# Refining a minibinder against a Domibacillus PilZ domain-containing protein

The target is a PilZ domain-containing protein from Domibacillus.

Target sequence: MYYKRQETFRYSFSEPIPTICEVYVHKGGVKEKVQSFQSYILDLSPNGMKIASKTDIELRDEYILTCPVQLSDTLIHFTGKMIRKRYAGTSFEYGIQSDDHEELKKQIIVSLKTYSKEQMKKRRHYN

Starting binder: QIAEFLATFDPDSEKGLFAFNYIQGSGKEDYNPEAAKEFFDVSDEEMEIIVEEAEKVLEEEAQ

This is the structural model for those sequences.
Amino acid sequence: MYYKRQETFRYSFSEPIPTICEVYVHKGGVKEKVQSFQSYILDLSPNGMKIASKTDIELRDEYILTCPVQLSDTLIHFTGKMIRKRYAGTSFEYGIQSDDHEELKKQIIVSLKTYSKEQMKKRRHYN
Amino acid sequence: QIAEFLATFDPDSEKGLFAFNYIQGSGKEDYNPEAAKEFFDVSDEEMEIIVEEAEKVLEEEAQ
């Protein structure tokens, strides 16, 4: 019961990645931006991510979130829905479920592996 | 020492990437090493060996 099975791996960033996220809704068949906000990506997986922000956003089923995620030389256009919100003292943490889009999932996997290789090379060298 | 431990791996290898990920994540509440093993395509046997050595290195750094 306590055990929670994770479908995919979550990569935790030692330095959270800054991003400006945008929130959209559909009105009358048109996608309309509601707001944008500064956030920091705490972890990323093919199925979602966790972000931190000082911006208080009400979770609504109609909200669609887009976040540019810069990993090394790759810019990932992450899209998804905000499914969880937690107050973490001085900021909010949001859980984001990625859209079920095969190309996005593949891009996240490849980019995380490339990013990990670069970070490992930096960590190995002590001079 | 962590840097020396990581240097024993090929940085392009799945074992190396898993080892690095374990070092970064093992202290975190929601870290799932089984998910990391599958993500980096590491066998159960390889994971056990890497984790045992990584834990020794992490314990040394904490002391």

All structures and binding effects here are computed, so experiments might show something different.

## Along the target's C-terminal helix

Round 1 gives the binder serine in place of Pro11 and glutamine in place of Leu17, and ranks worse than the start, which remains the working design. Loop position 11 keeps target Lys121 but loses Arg124, while position 17 in helix 2 keeps target Lys117 but loses Ser116. The polar replacements probably cover this helix less well.

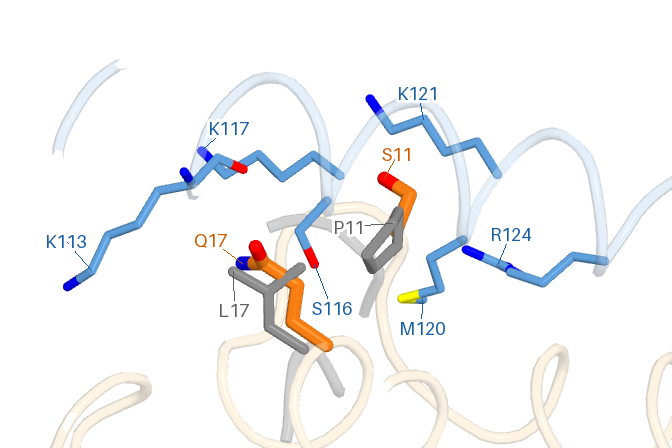
Serine in place of Pro11 and glutamine in place of Leu17 near target Lys117 and Arg124, with old side chains gray, new ones orange and target residues blue. In every panel, a dashed line is a polar contact in that particular model; only those that persist from model to model count as bonds in the text.

In round 2, asparagine in place of Phe20 and glutamate in place of Gln24 make a poorer predicted binder. The ring on helix 2 spans target Gln119, Met120 and Arg123, whereas asparagine reaches only Met120. Glutamate adds a salt bridge to target Arg123, apparently too little to offset the lost packing.

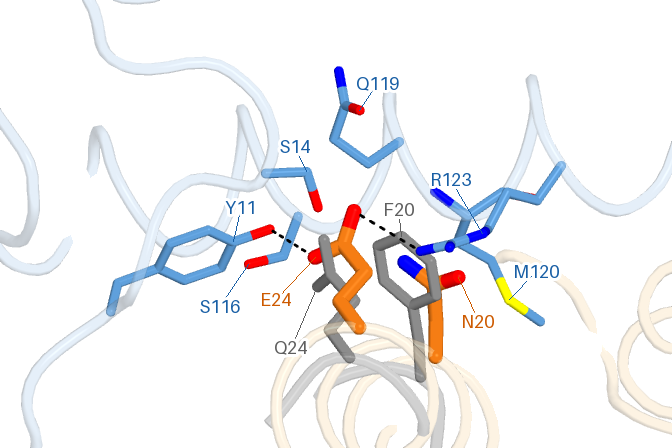
Asparagine in place of Phe20 and glutamate in place of Gln24 near target Met120 and Arg123.

## Between the target's N-terminal loop and its helix

Round 3, with phenylalanine in place of Gly25 and glutamate in place of Asp41, ranks higher. Neither old residue has a consistent partner. The new ring lies against target Tyr11 and Ser12, as binder Lys28 leaves that serine, and the longer acid forms a salt bridge with target Lys113. Either could explain the gain, and both join the working design.

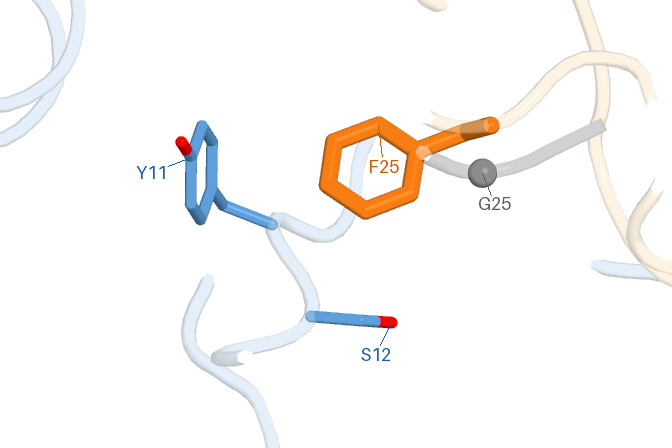
Phenylalanine in place of Gly25 beside target Tyr11 and Ser12.

Glutamine in place of Glu14 and histidine in place of Phe20 rank far lower in round 4. The variant cannot be placed reliably, so its contacts are unknown. It gives up the charge that pairs with target Lys113 and puts a smaller, more polar ring where target Met120 had a hydrophobic partner.

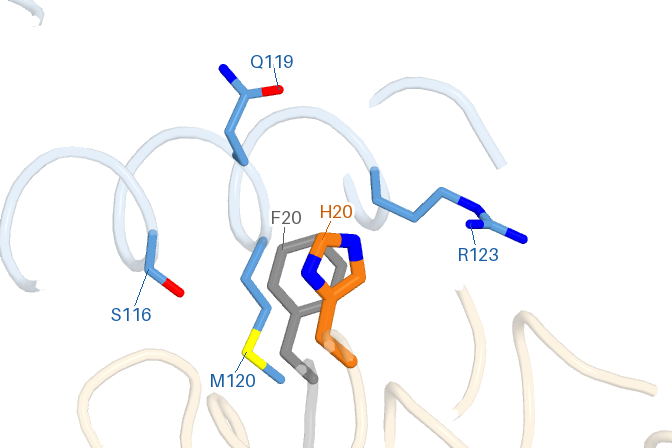
Histidine in place of Phe20, with target Gln119, Met120 and Arg123.

Round 5 brings lysine in place of Ala7 and phenylalanine in place of Tyr31, a pair the calculation favors. From helix 1, lysine rests against target Arg124, which alanine only grazes. Loop position 31 trades a backbone hydrogen bond with target Arg5 for packing against target Phe9. Closer packing at either site may be responsible, and both changes are kept.

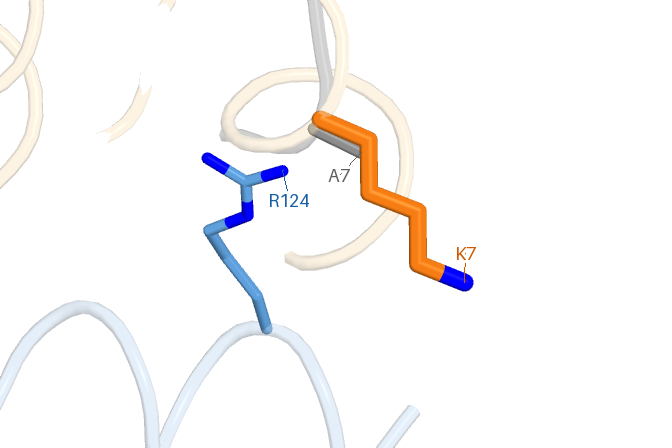
Lysine in place of Ala7 beside target Arg124.

With leucine in place of Gly16 and valine in place of Phe20, round 6 is a far poorer predicted binder. No trustworthy arrangement of the complex emerges. Leucine may crowd the spot where glycine skims target Met120, and valine probably lacks the ring's reach.

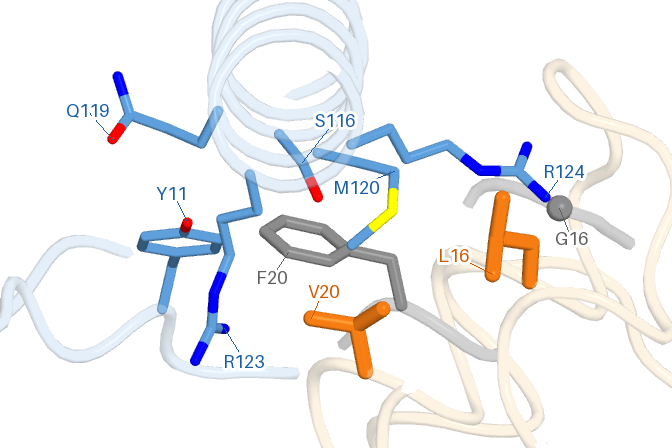
Leucine in place of Gly16 and valine in place of Phe20, with target Met120 and Arg123.

Round 7 puts tyrosine in place of the binder's Phe9 and valine in place of Asn21, and ranks better. Tyrosine preserves the backbone hydrogen bond to target Arg124. Valine loses a hydrogen bond to target Ser116 but stays against target Phe9, plausibly suiting that ring better than an amide does. Binder Glu14 and Leu17 also gain packing with target Lys113. Both changes carry forward, their separate contributions unknown.

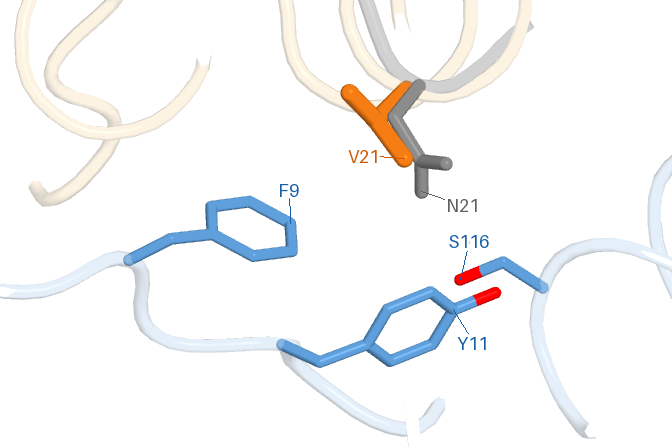
Valine in place of Asn21 near target Phe9, Tyr11 and Ser116.

## Around target Arg123 and Phe9

In round 8, glutamate in place of Gln24 and aspartate in place of Glu38 rank about the same, and are not adopted. A hydrogen bond to target Arg123 becomes a salt bridge, while position 38 loses a faint contact with target Gln6. The charge pair may only repay the cost of shedding water, or be offset by binder Asn32 losing its bond to target Glu7.

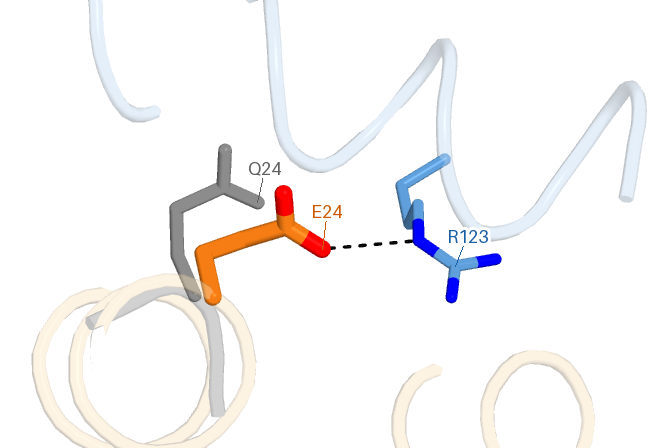
Glutamate in place of Gln24 beside target Arg123.

Isoleucine in place of Asp10 and valine in place of Phe40 are strongly disfavored in round 9. With no dependable model of this complex, the old contacts are the only guide. The loop aspartate merely brushes target Met120, but the ring on helix 3 meets target Phe9 and Lys113, a span valine is unlikely to cover. Isoleucine could also disturb the loop.

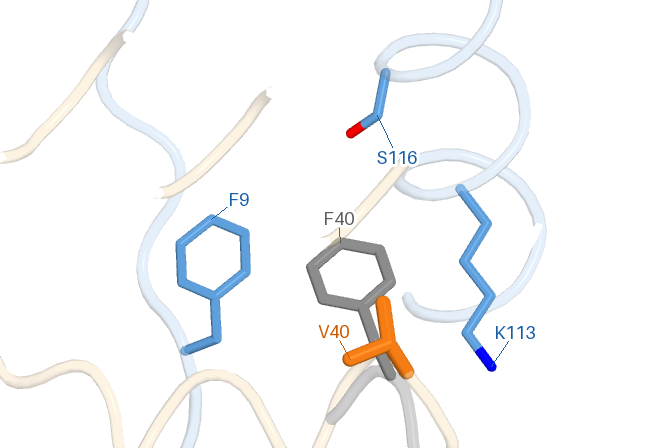
Valine in place of Phe40, laid onto the working design's pose, near target Phe9 and Lys113.

Round 10 combines glutamate in place of Gln24 with glutamine in place of Phe25 and ranks about level, leaving the working design unchanged. The ring's packing with target Phe9 and Tyr11 disappears, but glutamine hydrogen-bonds to the backbone of target Ser12, and position 24 switches from target Arg123 to Ser14. Binder Lys28 bonds to both serines, so a polar network seems able to substitute for the ring.

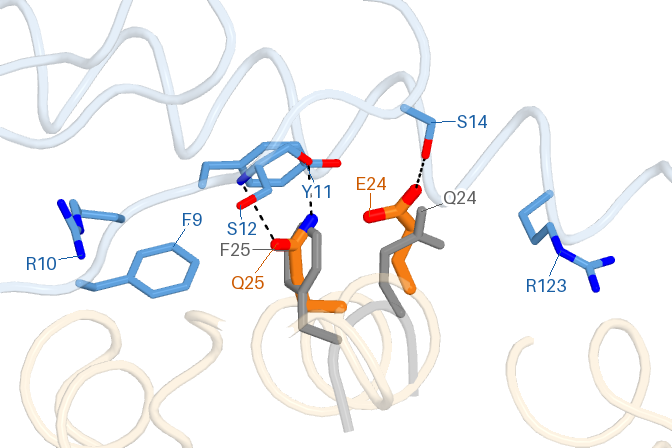
Glutamate in place of Gln24 and glutamine in place of Phe25 near target Ser12, Ser14 and Arg123.

Phenylalanine in place of Tyr9 and asparagine in place of Phe25, in round 11, are together expected to hurt. Position 9 keeps its backbone bond to target Arg124, though binder Leu6 loses its own. Asparagine hardly reaches target Ser12, apparently supplying neither the ring's packing nor glutamine's hydrogen bond.

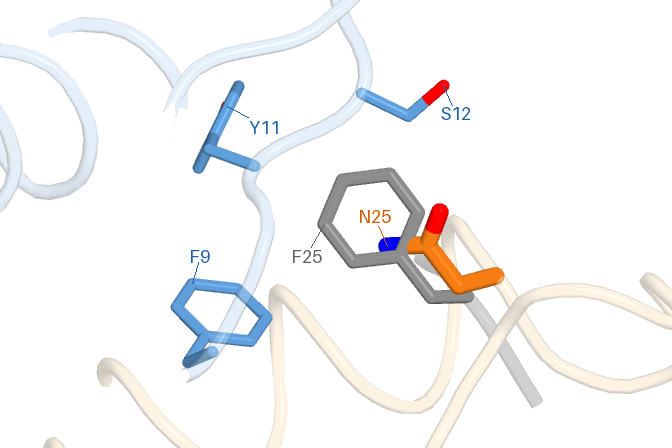
Asparagine in place of Phe25 near target Phe9, Tyr11 and Ser12.

## The rim and the target's paired arginines

Round 12, with serine in place of Gln1 and aspartate in place of Glu38, leaves the ranking essentially unchanged and is not kept. Position 1 stays clear of the target either way, and position 38 loses only its glancing contact with target Gln6.

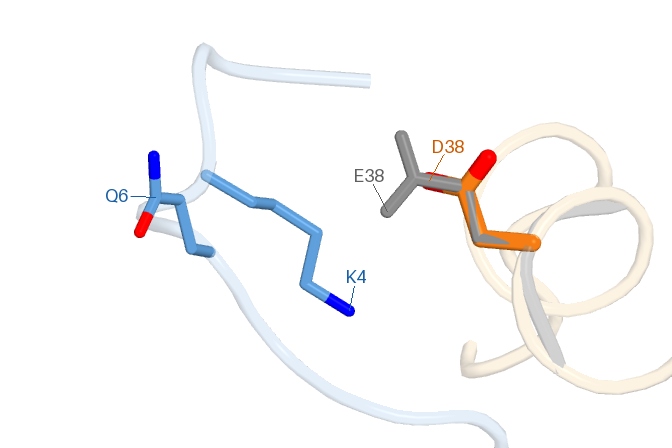
Aspartate in place of Glu38, with target Lys4 and Gln6.

Round 13 tries glutamine in place of Leu6 and serine in place of Gln24, and ranks lower. Serine retains the hydrogen bond to target Arg123, which points suspicion at position 6. Leucine lies against target Arg123 and Arg124, whose long side chains offer nonpolar surface, while glutamine makes only marginal contact. Binder Ile2, Ala3 and Lys7 lose their arginine contacts too, suggesting that helix 1 loosens.

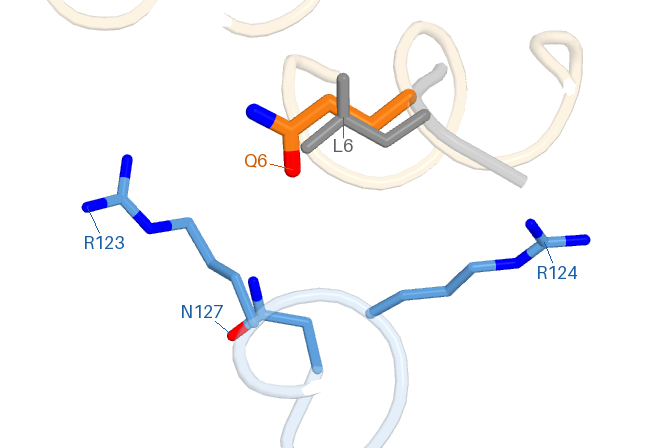
Glutamine in place of Leu6 near target Arg123 and Arg124.

In round 14, tyrosine in place of Gln1 and phenylalanine in place of Gln24 rank far worse. Tyrosine finds no lasting partner, and phenylalanine contacts target Arg123 without the hydrogen bond. Binder Ile2 and Leu6 lose that arginine, so the ring may be competing with helix 1 for it.

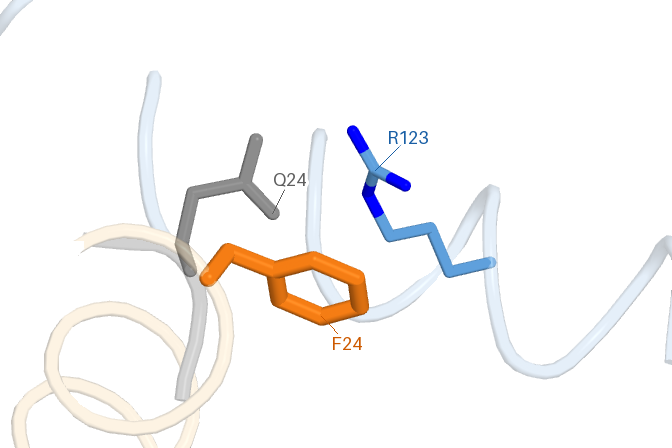
Phenylalanine in place of Gln24 beside target Arg123.

## Target Glu7 to Phe9 and the neighboring helix face

Threonine in place of both Phe20 and Ala35 makes round 15 a poorer predicted binder. Position 35 extends its contact from target Thr8 to Glu7 and Phe9, but position 20 loses target Ser116 and Arg123. Binder Pro11 also slips off target Met120 and Lys121. The losses along the helix seem to outweigh the gains.

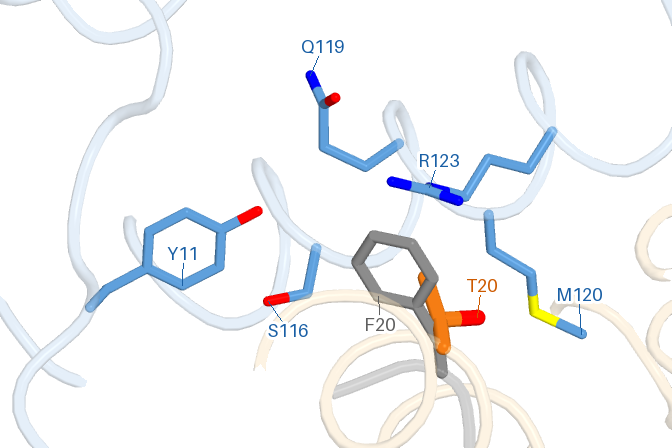
Threonine in place of Phe20 near target Ser116, Gln119, Met120 and Arg123.

Round 16 introduces isoleucine in place of Asn32 and leucine in place of Ala36, and ranks far lower. Isoleucine touches target Glu7 but loses the hydrogen bond. Leucine still meets target Phe9, while binder Phe31 and Phe40 lose it, as though the larger side chain wedges the aromatic cluster apart.

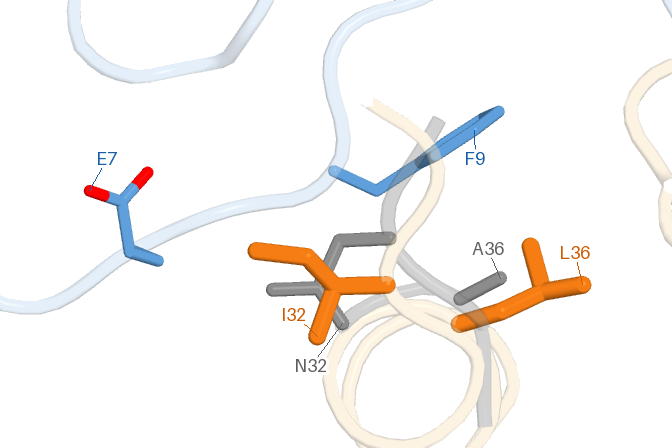
Isoleucine in place of Asn32 and leucine in place of Ala36 near target Glu7 and Phe9.

With tyrosine in place of Asn32 and glutamine in place of Glu34, round 17 roughly ties the working design, which stands. Position 34 makes no regular contact, and tyrosine only skims target Glu7. That hydrogen bond thus looks dispensable, making leucine the likelier cause of the previous round's drop.

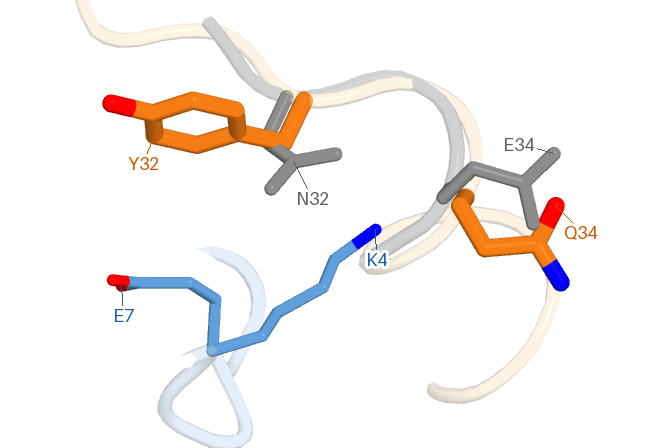
Tyrosine in place of Asn32 and glutamine in place of Glu34, with target Lys4 and Glu7.

Round 18 puts tyrosine in place of Glu14 and tryptophan in place of Phe20, and the calculation strongly disfavors it. The salt bridge to target Lys113 disappears. Tryptophan leaves target Gln119, Met120 and Arg123 for Leu112 and Lys113, keeping only Ser116, which suggests a shifted binder. Either change could drive that shift.

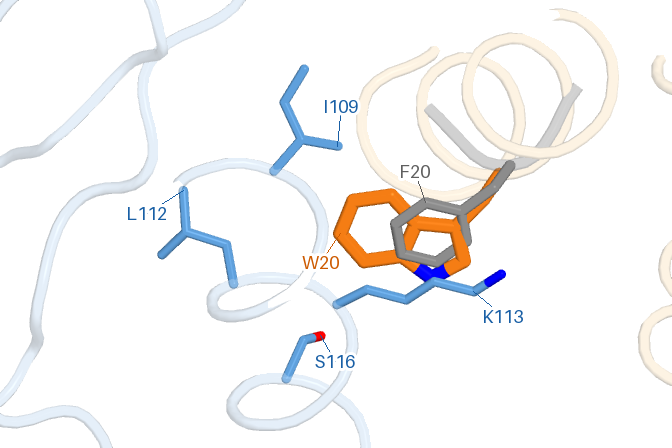
Tryptophan in place of Phe20, with the old binder laid onto the new pose, near target Leu112, Lys113 and Ser116.

## The whole interface

The best design comes from round 7 and ranks far better than the start. It carries Lys7, Tyr9, Val21, Phe25, Phe31 and Glu41, and its interface is predicted with confidence.

Final binder: QIAEFLKTYDPDSEKGLFAFVYIQFSGKEDFNPEAAKEFFEVSDEEMEIIVEEAEKVLEEEAQ

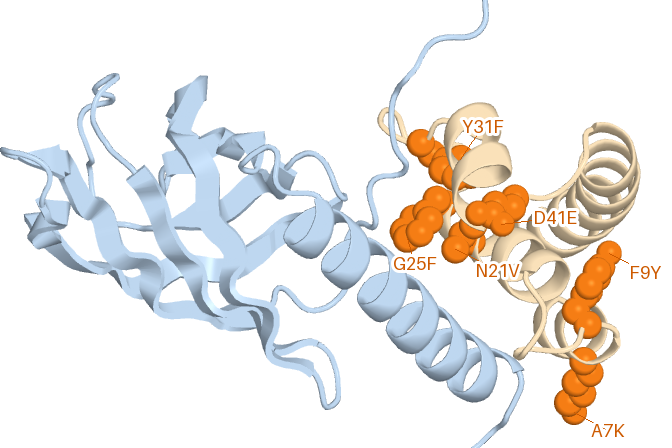
The final complex, with the target pale blue, the binder pale orange and side chains that differ from the start as orange spheres.

The predictions favor a hydrophobic cluster around target Phe9, built from binder Val21, Phe25, Phe31, Phe39 and Phe40, with a small alanine at 36. Along the target's helix, they favor nonpolar packing from binder Leu6, Pro11, Leu17 and Phe20, plus an acid at 14 facing target Lys113. Every variant replacing Phe20 ranks lower, though each carries a second change.

Binder position 24 appears to suit a polar side chain, and 25 either a ring or glutamine within a hydrogen-bond network. The predictions argue against bulk at 24 or 36, shrinking Phe40, and making the residues that cover the target's helix more polar.